Scientist: What is the target?

Colleague: GcvH from Christensenella, the lipoyl-carrying protein of the glycine cleavage system. The site is a patch of strands and loops, with many acidic side chains among a few aromatic ones.

Scientist: Here is the target sequence: MNAPENLRYTQTHEWIAFTQDGKAKIGITDYAQQVLGDVVYVSLPHSGEEYKKGDIFADVESVKTEAEIYMPMDGKILTANMALVEQPQRVNEDAYGSWLVEVRGLKDEGLLGAAEYEKFVEALSTNG

And the starting binder, a nanobody: EVQLVESGGGLVQAGGSLRLSCVASGIDFSRFRQAWYRQPPGNERDWVATINSSHPNYADSVKGRFTVSRDNAKNTLYLQMNSLEPEDTATYYCWDHRHKIWGQGTLVTVSS

Here is the predicted structure of the unmutated complex.
Amino acid sequence: MNAPENLRYTQTHEWIAFTQDGKAKIGITDYAQQVLGDVVYVSLPHSGEEYKKGDIFADVESVKTEAEIYMPMDGKILTANMALVEQPQRVNEDAYGSWLVEVRGLKDEGLLGAAEYEKFVEALSTNG
Amino acid sequence: EVQLVESGGGLVQAGGSLRLSCVASGIDFSRFRQAWYRQPPGNERDWVATINSSHPNYADSVKGRFTVSRDNAKNTLYLQMNSLEPEDTATYYCWDHRHKIWGQGTLVTVSS
Repeated sequence: MNAPENLRYTQTHEWIAFTQDGKAKIGITDYAQQVLGDVVYVSLPHSGEEYKKGDIFADVESVKTEAEIYMPMDGKILTANMALVEQPQRVNEDAYGSWLVEVRGLKDEGLLGAAEYEKFVEALSTNG
Repeated sequence: EVQLVESGGGLVQAGGSLRLSCVASGIDFSRFRQAWYRQPPGNERDWVATINSSHPNYADSVKGRFTVSRDNAKNTLYLQMNSLEPEDTATYYCWDHRHKIWGQGTLVTVSS
């Protein structure tokens, strides 16, 4: 388990990469793609859409199951990663390089750091 | 069987209004994202509006004129179109993001 130190995380397995000027990128963690299996489809929002914390903003389908992807806090979609729509398997190949959306309005508050996220994931395995 | 069926299209004069409906069967609209798209003659499908669990979102070209809404008890998505312009002429499609299905479309023609 090797969550990058420079990212922030949620308990629903989203990662957030904060960039400059209130922008951030959001994707799903390596743990999430492992649990999902081979990703065959992603459904992404359009530029200009606004989402509140806890809203489903994207969907991912694998050969095994479908998963909802949750907005970590209130924000506005700037860009959706259309390359990922064309090649959804990149989520499996490089989860932390496979951002789903770039957003504005997110703040680095109430999110997990890498160590906290890894402890959270380890606890899930103990309960399994 | 999973289906989305649009209705309410027709011919309308510029400045007029129409209300489109999309009835779902075999799926549950609640908590998920549904959208309206439109395909002008000879062009690609363009996004019009999305509704999620919290509020609607609109393409800039329709903001202030169109309203998307949903009745979860009836599994029905609506698009109220006001102040219609000839550029709004298109086949309008309902889309469900979670189940990845389209309706068959309903044609809207706005004459000048």

Colleague: Numbering runs sequentially along each chain, without an antibody scheme, and every swap is in the binder. All the structures and binding effects here come from computation, not measurement.

Scientist: Start with Arg98 to Leu, in CDR3. Is binding up, down or flat?

Colleague: Far down, in the prediction. Arg98 forms salt bridges with the target's Glu66 and Glu68, and with leucine no reliable pose emerges. A hydrocarbon side chain cannot pair with carboxylates, which probably explains it. The starting sequence remains our working design.

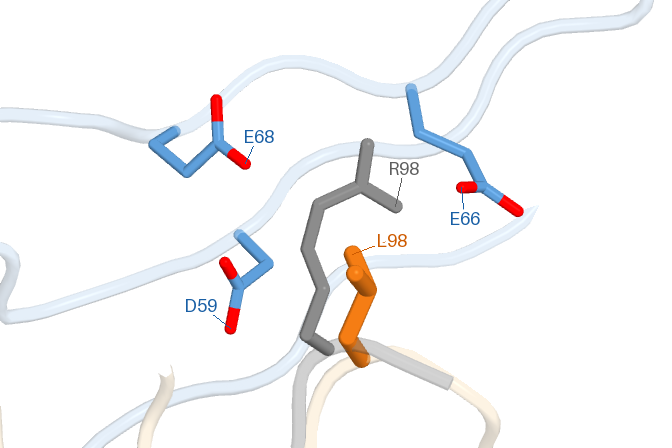
Arg98 to Leu beside the target's Asp59, Glu66 and Glu68, with the old side chain gray, the new one orange and target residues blue. Each close-up shows one of several predicted models, with close polar atoms joined by dashes; the text counts only contacts that most of the models share.

Scientist: Briefly, Ser54 to Asp with Arg98 to Tyr, and binding?

Colleague: Severely impaired, as modelled, with no dependable pose. Ser54, in CDR2, hydrogen bonds to the target's Asp55, which aspartate could repel, while tyrosine removes the charge at 98. Either might be responsible.

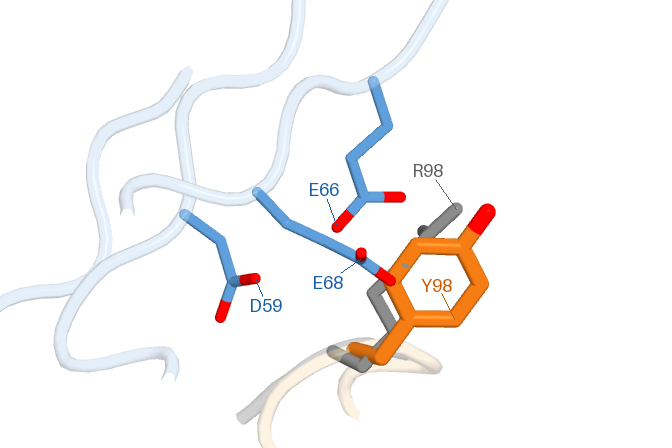
Arg98 to Tyr near the target's Asp59, Glu66 and Glu68.

Scientist: What is the expected outcome of Asn52 to Leu, against the working design?

Colleague: Likely much weaker binding. Asn52, in CDR2, rests against the target's Tyr51, and the leucine design cannot be placed with confidence. The lost contact hardly explains so much, though the spot may need a compact polar group.

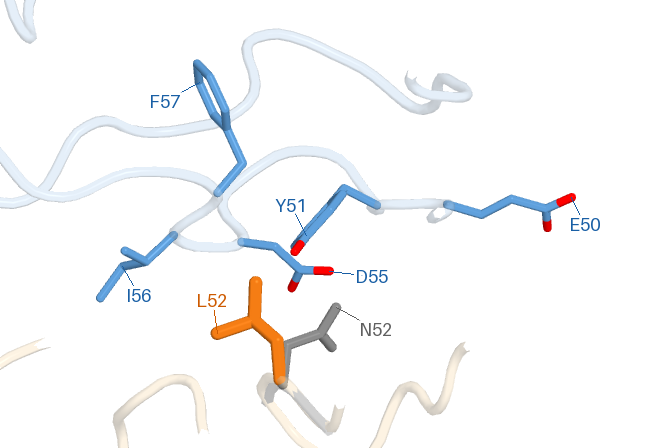
Asn52 to Leu, laid onto the earlier pose, near the target's Tyr51, Asp55 and Phe57.

Scientist: Quick check on Arg33 to Lys with Ser53 to Ala: gain, loss or wash?

Colleague: A large predicted loss, with no trustworthy pose. Arg33, in CDR1, bridges to the target's Asp59, lies against Phe57, and hydrogen bonds to Ser43 and the backbone of both Ser43 and Phe57. Lysine keeps the charge but lacks the flat guanidinium group that probably supports this network. Alanine also removes Ser53's hydrogen bond to the target's Asp55, so the blame is uncertain.

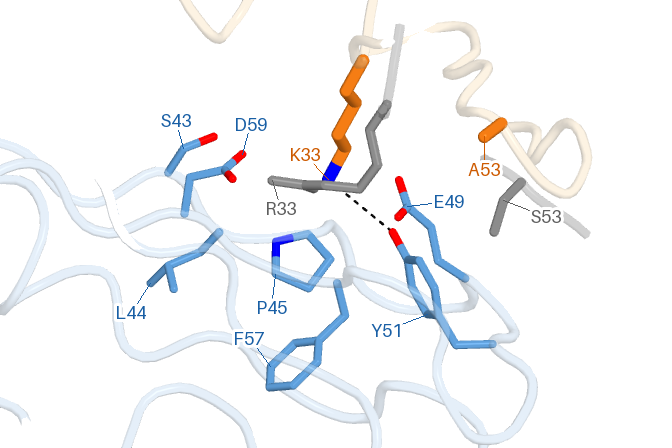
Arg33 to Lys and Ser53 to Ala, with the target's Ser43, Phe57 and Asp59.

Scientist: Tell me if Asn52 to Arg compromises binding.

Colleague: Yes, predicted binding is weaker. Arginine trades the target's Tyr51 for contact with Ile56 and salt bridges to Asp59 and Glu68, but the pose shifts. The binder's Arg33 leaves the target's Ser43 backbone and Phe57 ring, picking up Glu49 and Tyr51. The new bridges apparently don't repay that rearrangement.

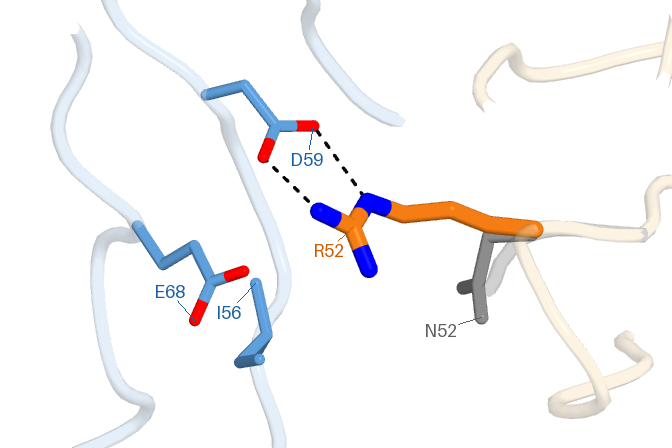
Asn52 to Arg, with the old binder laid onto the new pose, near the target's Ile56, Asp59 and Glu68.

Scientist: Phe32 to Tyr with Ser53 to Met: keep or toss?

Colleague: Either, since predicted binding is about the same. Phe32, in CDR1, leans on the target's Glu68, whereas tyrosine only grazes Glu68 and Ile56. Methionine replaces serine's hydrogen bond with packing against the target's Asp55 and Ile56. The working design stays as it is.

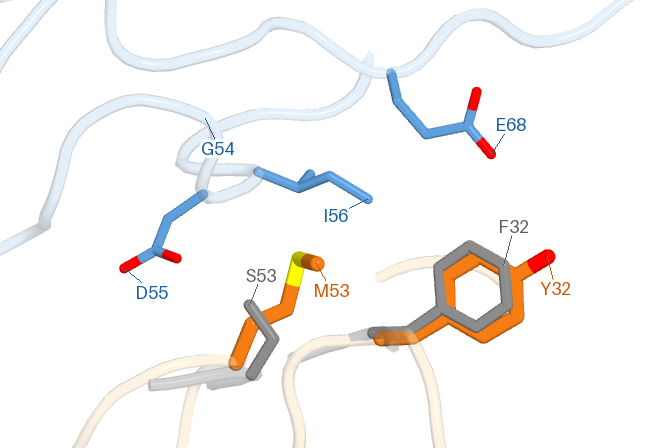
Phe32 to Tyr and Ser53 to Met beside the target's Asp55, Ile56 and Glu68.

Scientist: His55 to Phe with Lys100 to Leu: up, down or flat?

Colleague: Sharply down in the model, which finds no convincing pose. His55, in CDR2, hydrogen bonds to the target's Glu50 backbone. Lys100, in CDR3, lies on the target's Tyr41 and pairs with Glu61 and Glu66. Neither replacement can make those polar contacts, but their effects can't be separated.

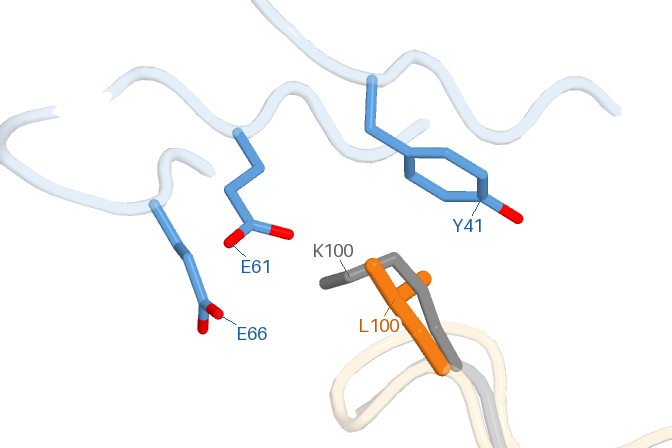
Lys100 to Leu, laid onto the earlier pose, near the target's Tyr41, Glu61 and Glu66.

Scientist: In short, what do Arg33 to Gly and Ser53 to Arg do?

Colleague: They greatly impair predicted binding, leaving the pose unresolved. Glycine removes the whole side chain that reaches the target's Ser43, Phe57 and Asp59. An arginine at 53, by the target's Asp55, evidently doesn't make up for it, and may do harm of its own.

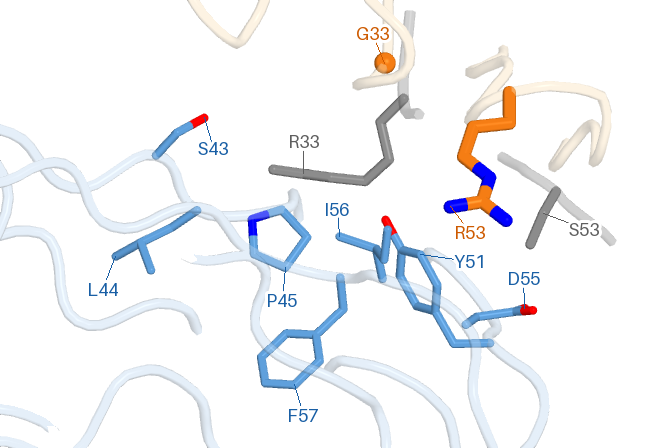
Arg33 to Gly and Ser53 to Arg, with the target's Ser43, Asp55 and Phe57.

Scientist: What should I expect from Phe32 to Asn with Asn52 to Lys?

Colleague: Likely weaker binding than the working design. Asn32 loses touch with the target's Glu68. Lys52 bridges to the target's Asp59, the pose shifts, and the binder's Arg33 loses its own bridge there. This resembles arginine at 52, suggesting that a long cation here competes with Arg33.

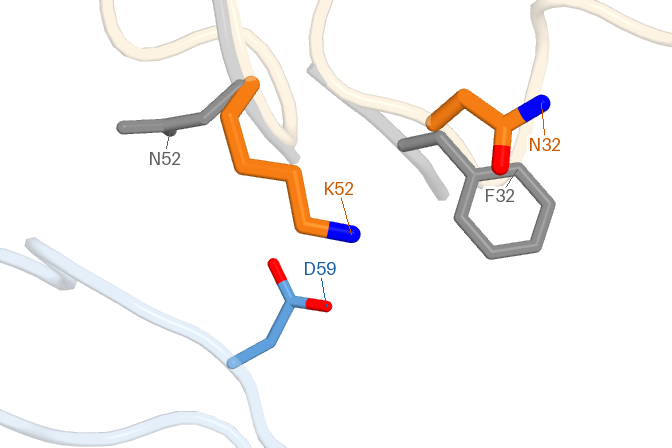
Asn52 to Lys and Phe32 to Asn, with the old binder laid onto the new pose, near the target's Asp59.

Scientist: Ser53 to Asn alone: gain, loss or wash?

Colleague: A predicted wash, so it isn't carried forward. Serine's hydrogen bond to the target's Asp55 disappears, and asparagine makes no lasting contact. That bond therefore seems dispensable, which points toward Arg33 in the earlier pairs that changed both positions.

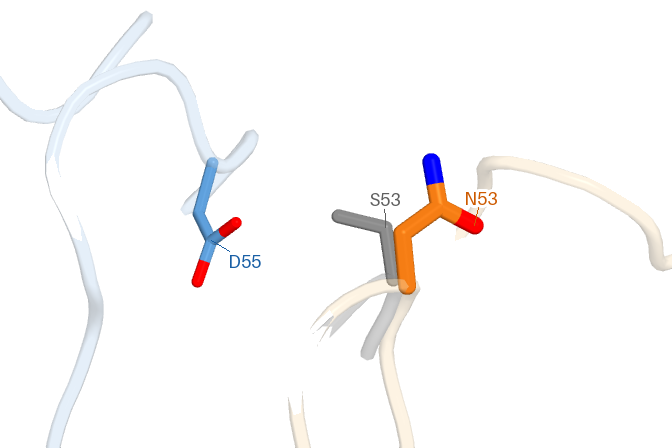
Ser53 to Asn near the target's Asp55.

Scientist: Does Ser54 to Gly with Arg98 to Ala compromise binding?

Colleague: Yes, badly, by prediction, and no credible pose remains. Glycine lacks the hydroxyl that meets the target's Asp55, and alanine cannot bridge to Glu66 or Glu68. Losing Arg98 could be enough, so this says little about Ser54.

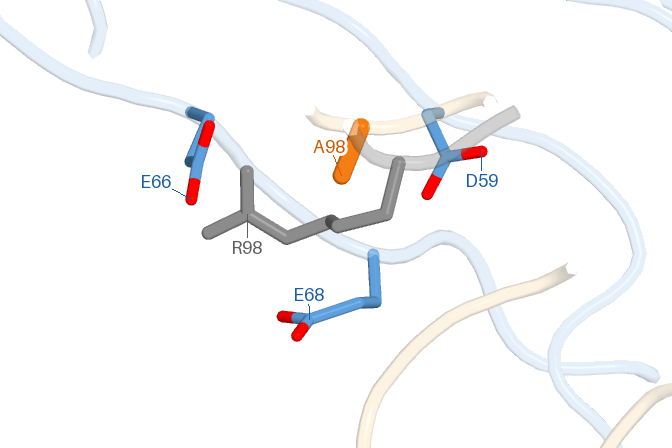
Arg98 to Ala beside the target's Asp59, Glu66 and Glu68.

Scientist: Asn57 to Ser, in CDR2: keep or toss?

Colleague: Keep, as predicted binding improves, and this becomes the working design. Serine retains the hydrogen bond to the target's Glu50 backbone and the contact with Glu49, but no longer presses against Glu50. The binder's Asn52 now bonds to that backbone too, while Phe32's contact with the target's Glu68 and one Arg33 bond to Ser43 lapse. The smaller side chain may let CDR2 sit better along the strand.

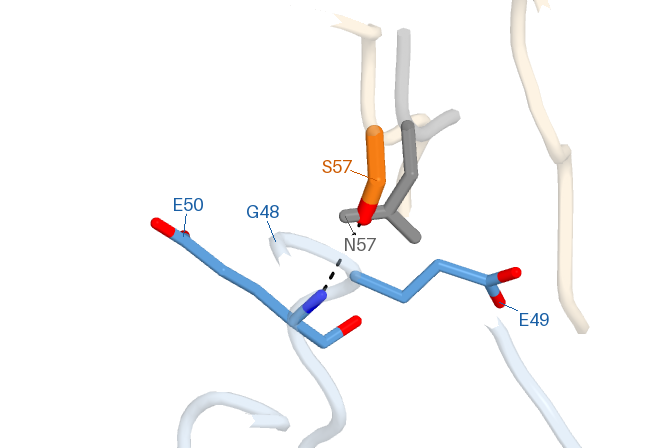
Asn57 to Ser beside the target's Gly48, Glu49 and Glu50.

Scientist: His55 to Ser with Trp95 to Phe: up, down or flat?

Colleague: Up, in the prediction, and both swaps join the working design. Serine gives up histidine's bond to the target's Glu50 backbone and only brushes Glu50 and Lys52. In CDR3, Trp95 skims the target's Tyr41, while phenylalanine has no stable contact. Arg33 regains its bond to the target's Ser43. Less bulk may help the fit, but the contacts don't show which swap matters.

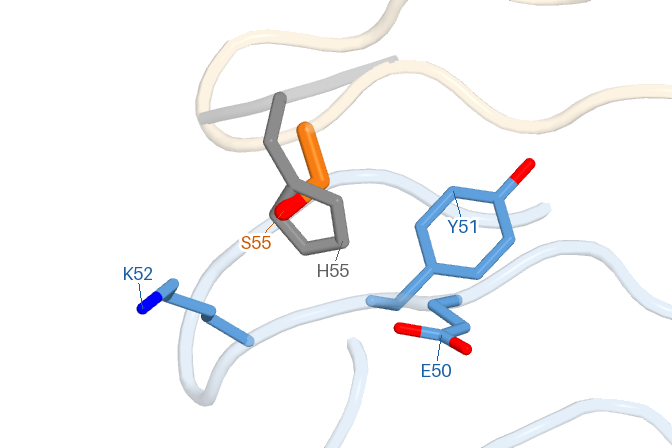
His55 to Ser near the target's Glu50, Tyr51 and Lys52.

Scientist: Briefly, Asn52 to His with Arg98 to Leu?

Colleague: Predicted binding is heavily impaired, and the pose is uncertain. Histidine replaces an asparagine that now holds the target's Glu50 backbone as well as touching Tyr51. Leucine again removes the bridges to the target's Glu66 and Glu68, which was very costly by itself, so histidine's share is unknown.

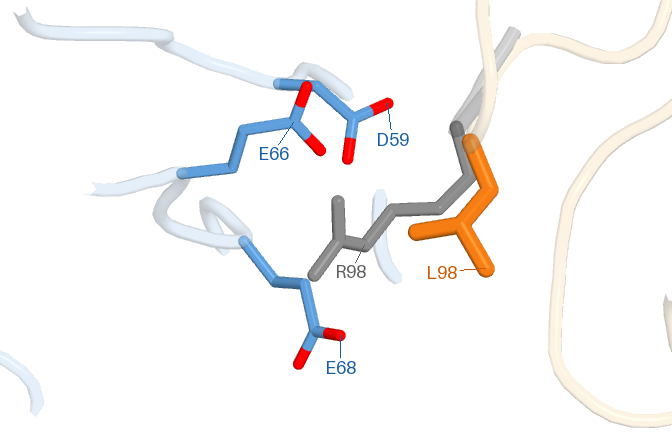
Arg98 to Leu, laid onto the earlier pose, near the target's Asp59, Glu66 and Glu68.

Scientist: How should Ser53 to Gly with Lys100 to Arg compare with the working design?

Colleague: Likely impaired. Arg100 keeps the target's Tyr41 and Glu61 but misses the salt bridge to Glu66. Glycine loses only a glancing contact with the target's Asp55, though it may loosen the loop. Either could contribute.

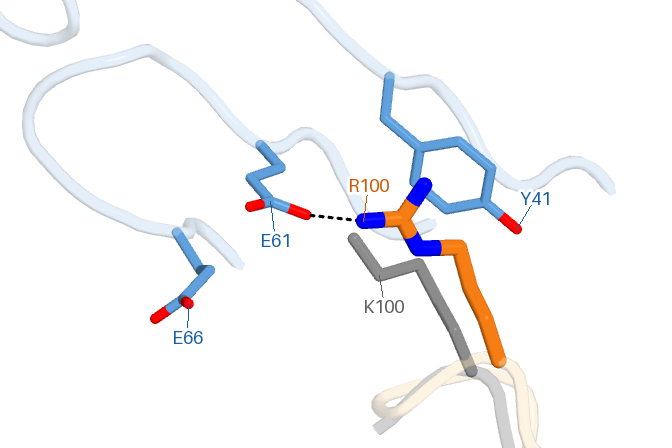
Lys100 to Arg beside the target's Tyr41, Glu61 and Glu66.

Scientist: Phe32 to Ile with Ser53 to Glu: gain, loss or wash?

Colleague: A predicted loss. In the working design, Phe32 lies against the target's Ile56 and Glu68, and isoleucine holds neither. Glu53 gains a hydrogen bond to the target's Ile56 backbone but brings a negative charge close to Asp55. Repulsion and lost packing are both plausible causes.

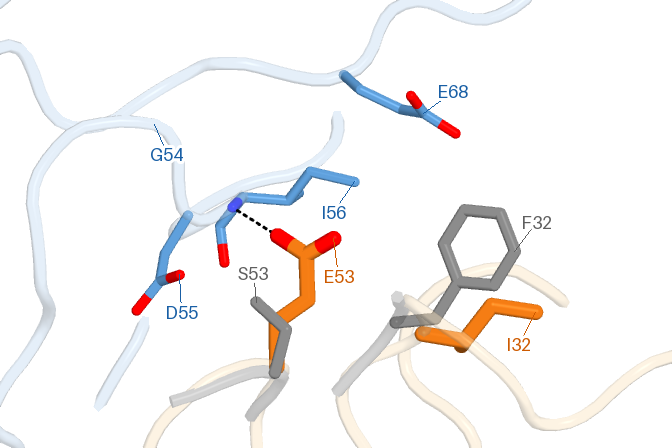
Ser53 to Glu and Phe32 to Ile near the target's Asp55, Ile56 and Glu68.

Scientist: Tell me whether Phe32 to Leu with Arg98 to Asn compromises binding.

Colleague: Yes, severely, as computed. Leu32 loses the target's Ile56 and Glu68. Asn98 makes only faint contact with the target's Asp59, Glu66 and Glu68, and the salt bridges are gone. Polarity without arginine's reach and charge seems insufficient, though leucine may add to the loss.

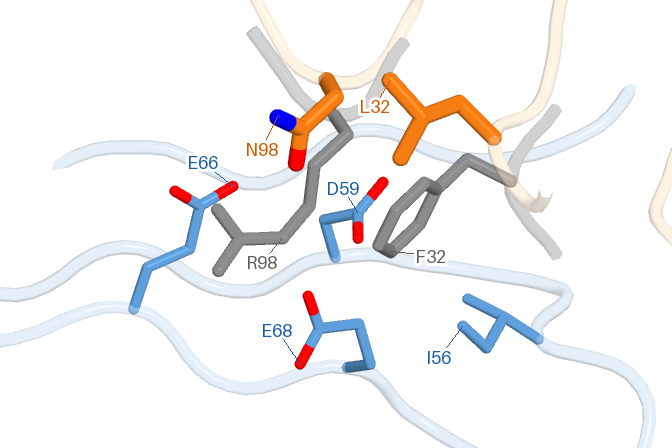
Arg98 to Asn and Phe32 to Leu, with the target's Ile56, Asp59, Glu66 and Glu68.

Scientist: Ser54 to Thr with His97 to Asp: keep or toss?

Colleague: Toss, since predicted binding is far worse and no firm pose appears. His97, in CDR3, hydrogen bonds to the target's Ser43, and aspartate would bring negative charge to an acidic surface. Threonine keeps a hydroxyl but adds a methyl by the target's Lys52 and Asp55. I suspect the aspartate, but neither is isolated.

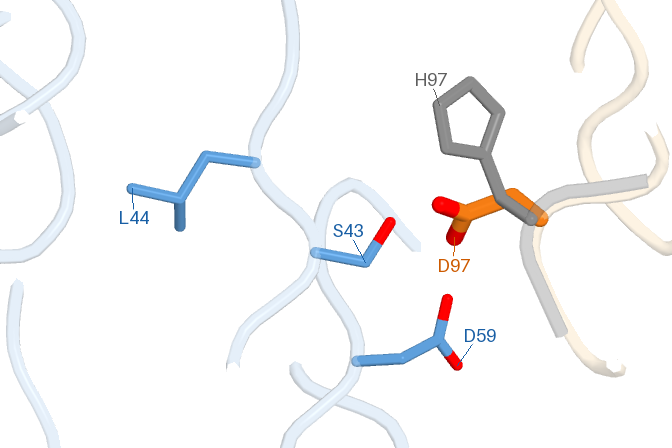
His97 to Asp, laid onto the earlier pose, near the target's Ser43, Leu44 and Asp59.

Scientist: Ser30 to Asn with Phe32 to Lys, both in CDR1: up, down or flat?

Colleague: Up, as modelled, and both enter the working design. Lys32 replaces the ring's packing against the target's Ile56 and Glu68 with a salt bridge to Glu68. Arg33 picks up the target's Ile56 and drops one bond to Ser43. Position 30 has no regular contact before or after, so the new charge pair is the likelier cause, though unproven.

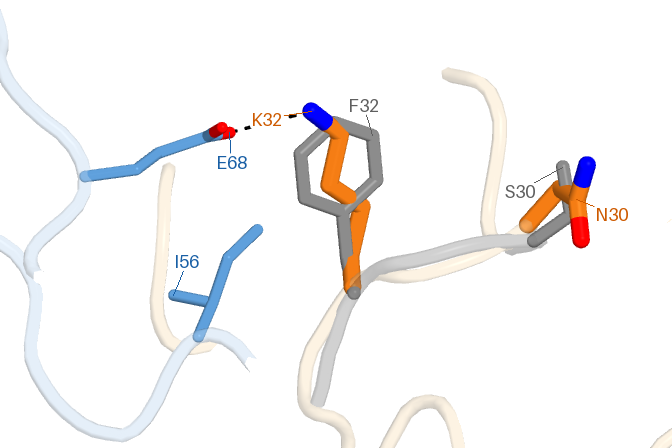
Phe32 to Lys and Ser30 to Asn near the target's Ile56 and Glu68.

Scientist: Which design is best overall?

Colleague: That last one, carrying Ser30 to Asn, Phe32 to Lys, His55 to Ser, Asn57 to Ser and Trp95 to Phe. It is predicted to bind far better than the start, with a confidently modelled interface.

Its sequence is: EVQLVESGGGLVQAGGSLRLSCVASGIDFNRKRQAWYRQPPGNERDWVATINSSSPSYADSVKGRFTVSRDNAKNTLYLQMNSLEPEDTATYYCFDHRHKIWGQGTLVTVSS

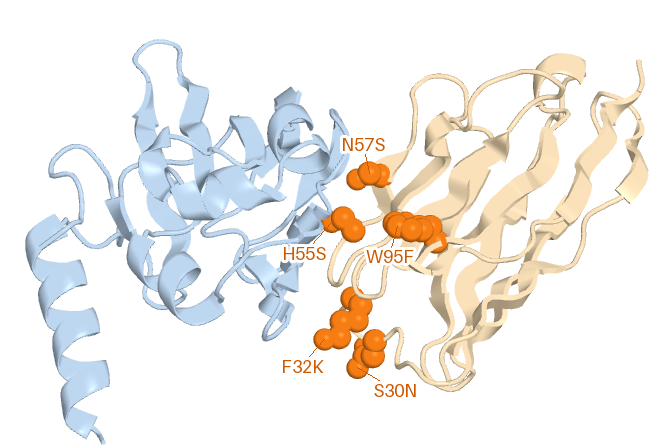
The final complex, with the target pale blue, the binder pale orange and side chains that differ from the start as orange spheres.

Scientist: So what does this target want from a binder?

Colleague: The predictions favor well-placed positive charge. Arg98 pairs with the target's Glu66 and Glu68, and every design without it falls sharply. Lys32 also meets the target's Glu68. Arg33 ties together the target's Asp59 and the Ser43 and Phe57 backbone, and appears essential, although it is never swapped alone.

In CDR2, they favor small polar side chains: Asn52 and Ser57 along the target's Glu50 backbone, Ser54 by its Asp55, and serine at the binder's position 55. Position 53 is more forgiving.

The binder's His97 bonds to the target's Ser43, and Lys100 rests on Tyr41, though without salt bridges in the final model. The framework's Tyr37 and Trp47 cover the target's His46, and the binder's Thr50 bonds to Glu49, but these three are untested.

The predictions argue against neutral residues at 98, leucine or long cations at 52 and, less certainly, acidic side chains at 53, 54 or 97. Even on this acidic site, added positive charge seems to help only where it leaves Arg33's network in place.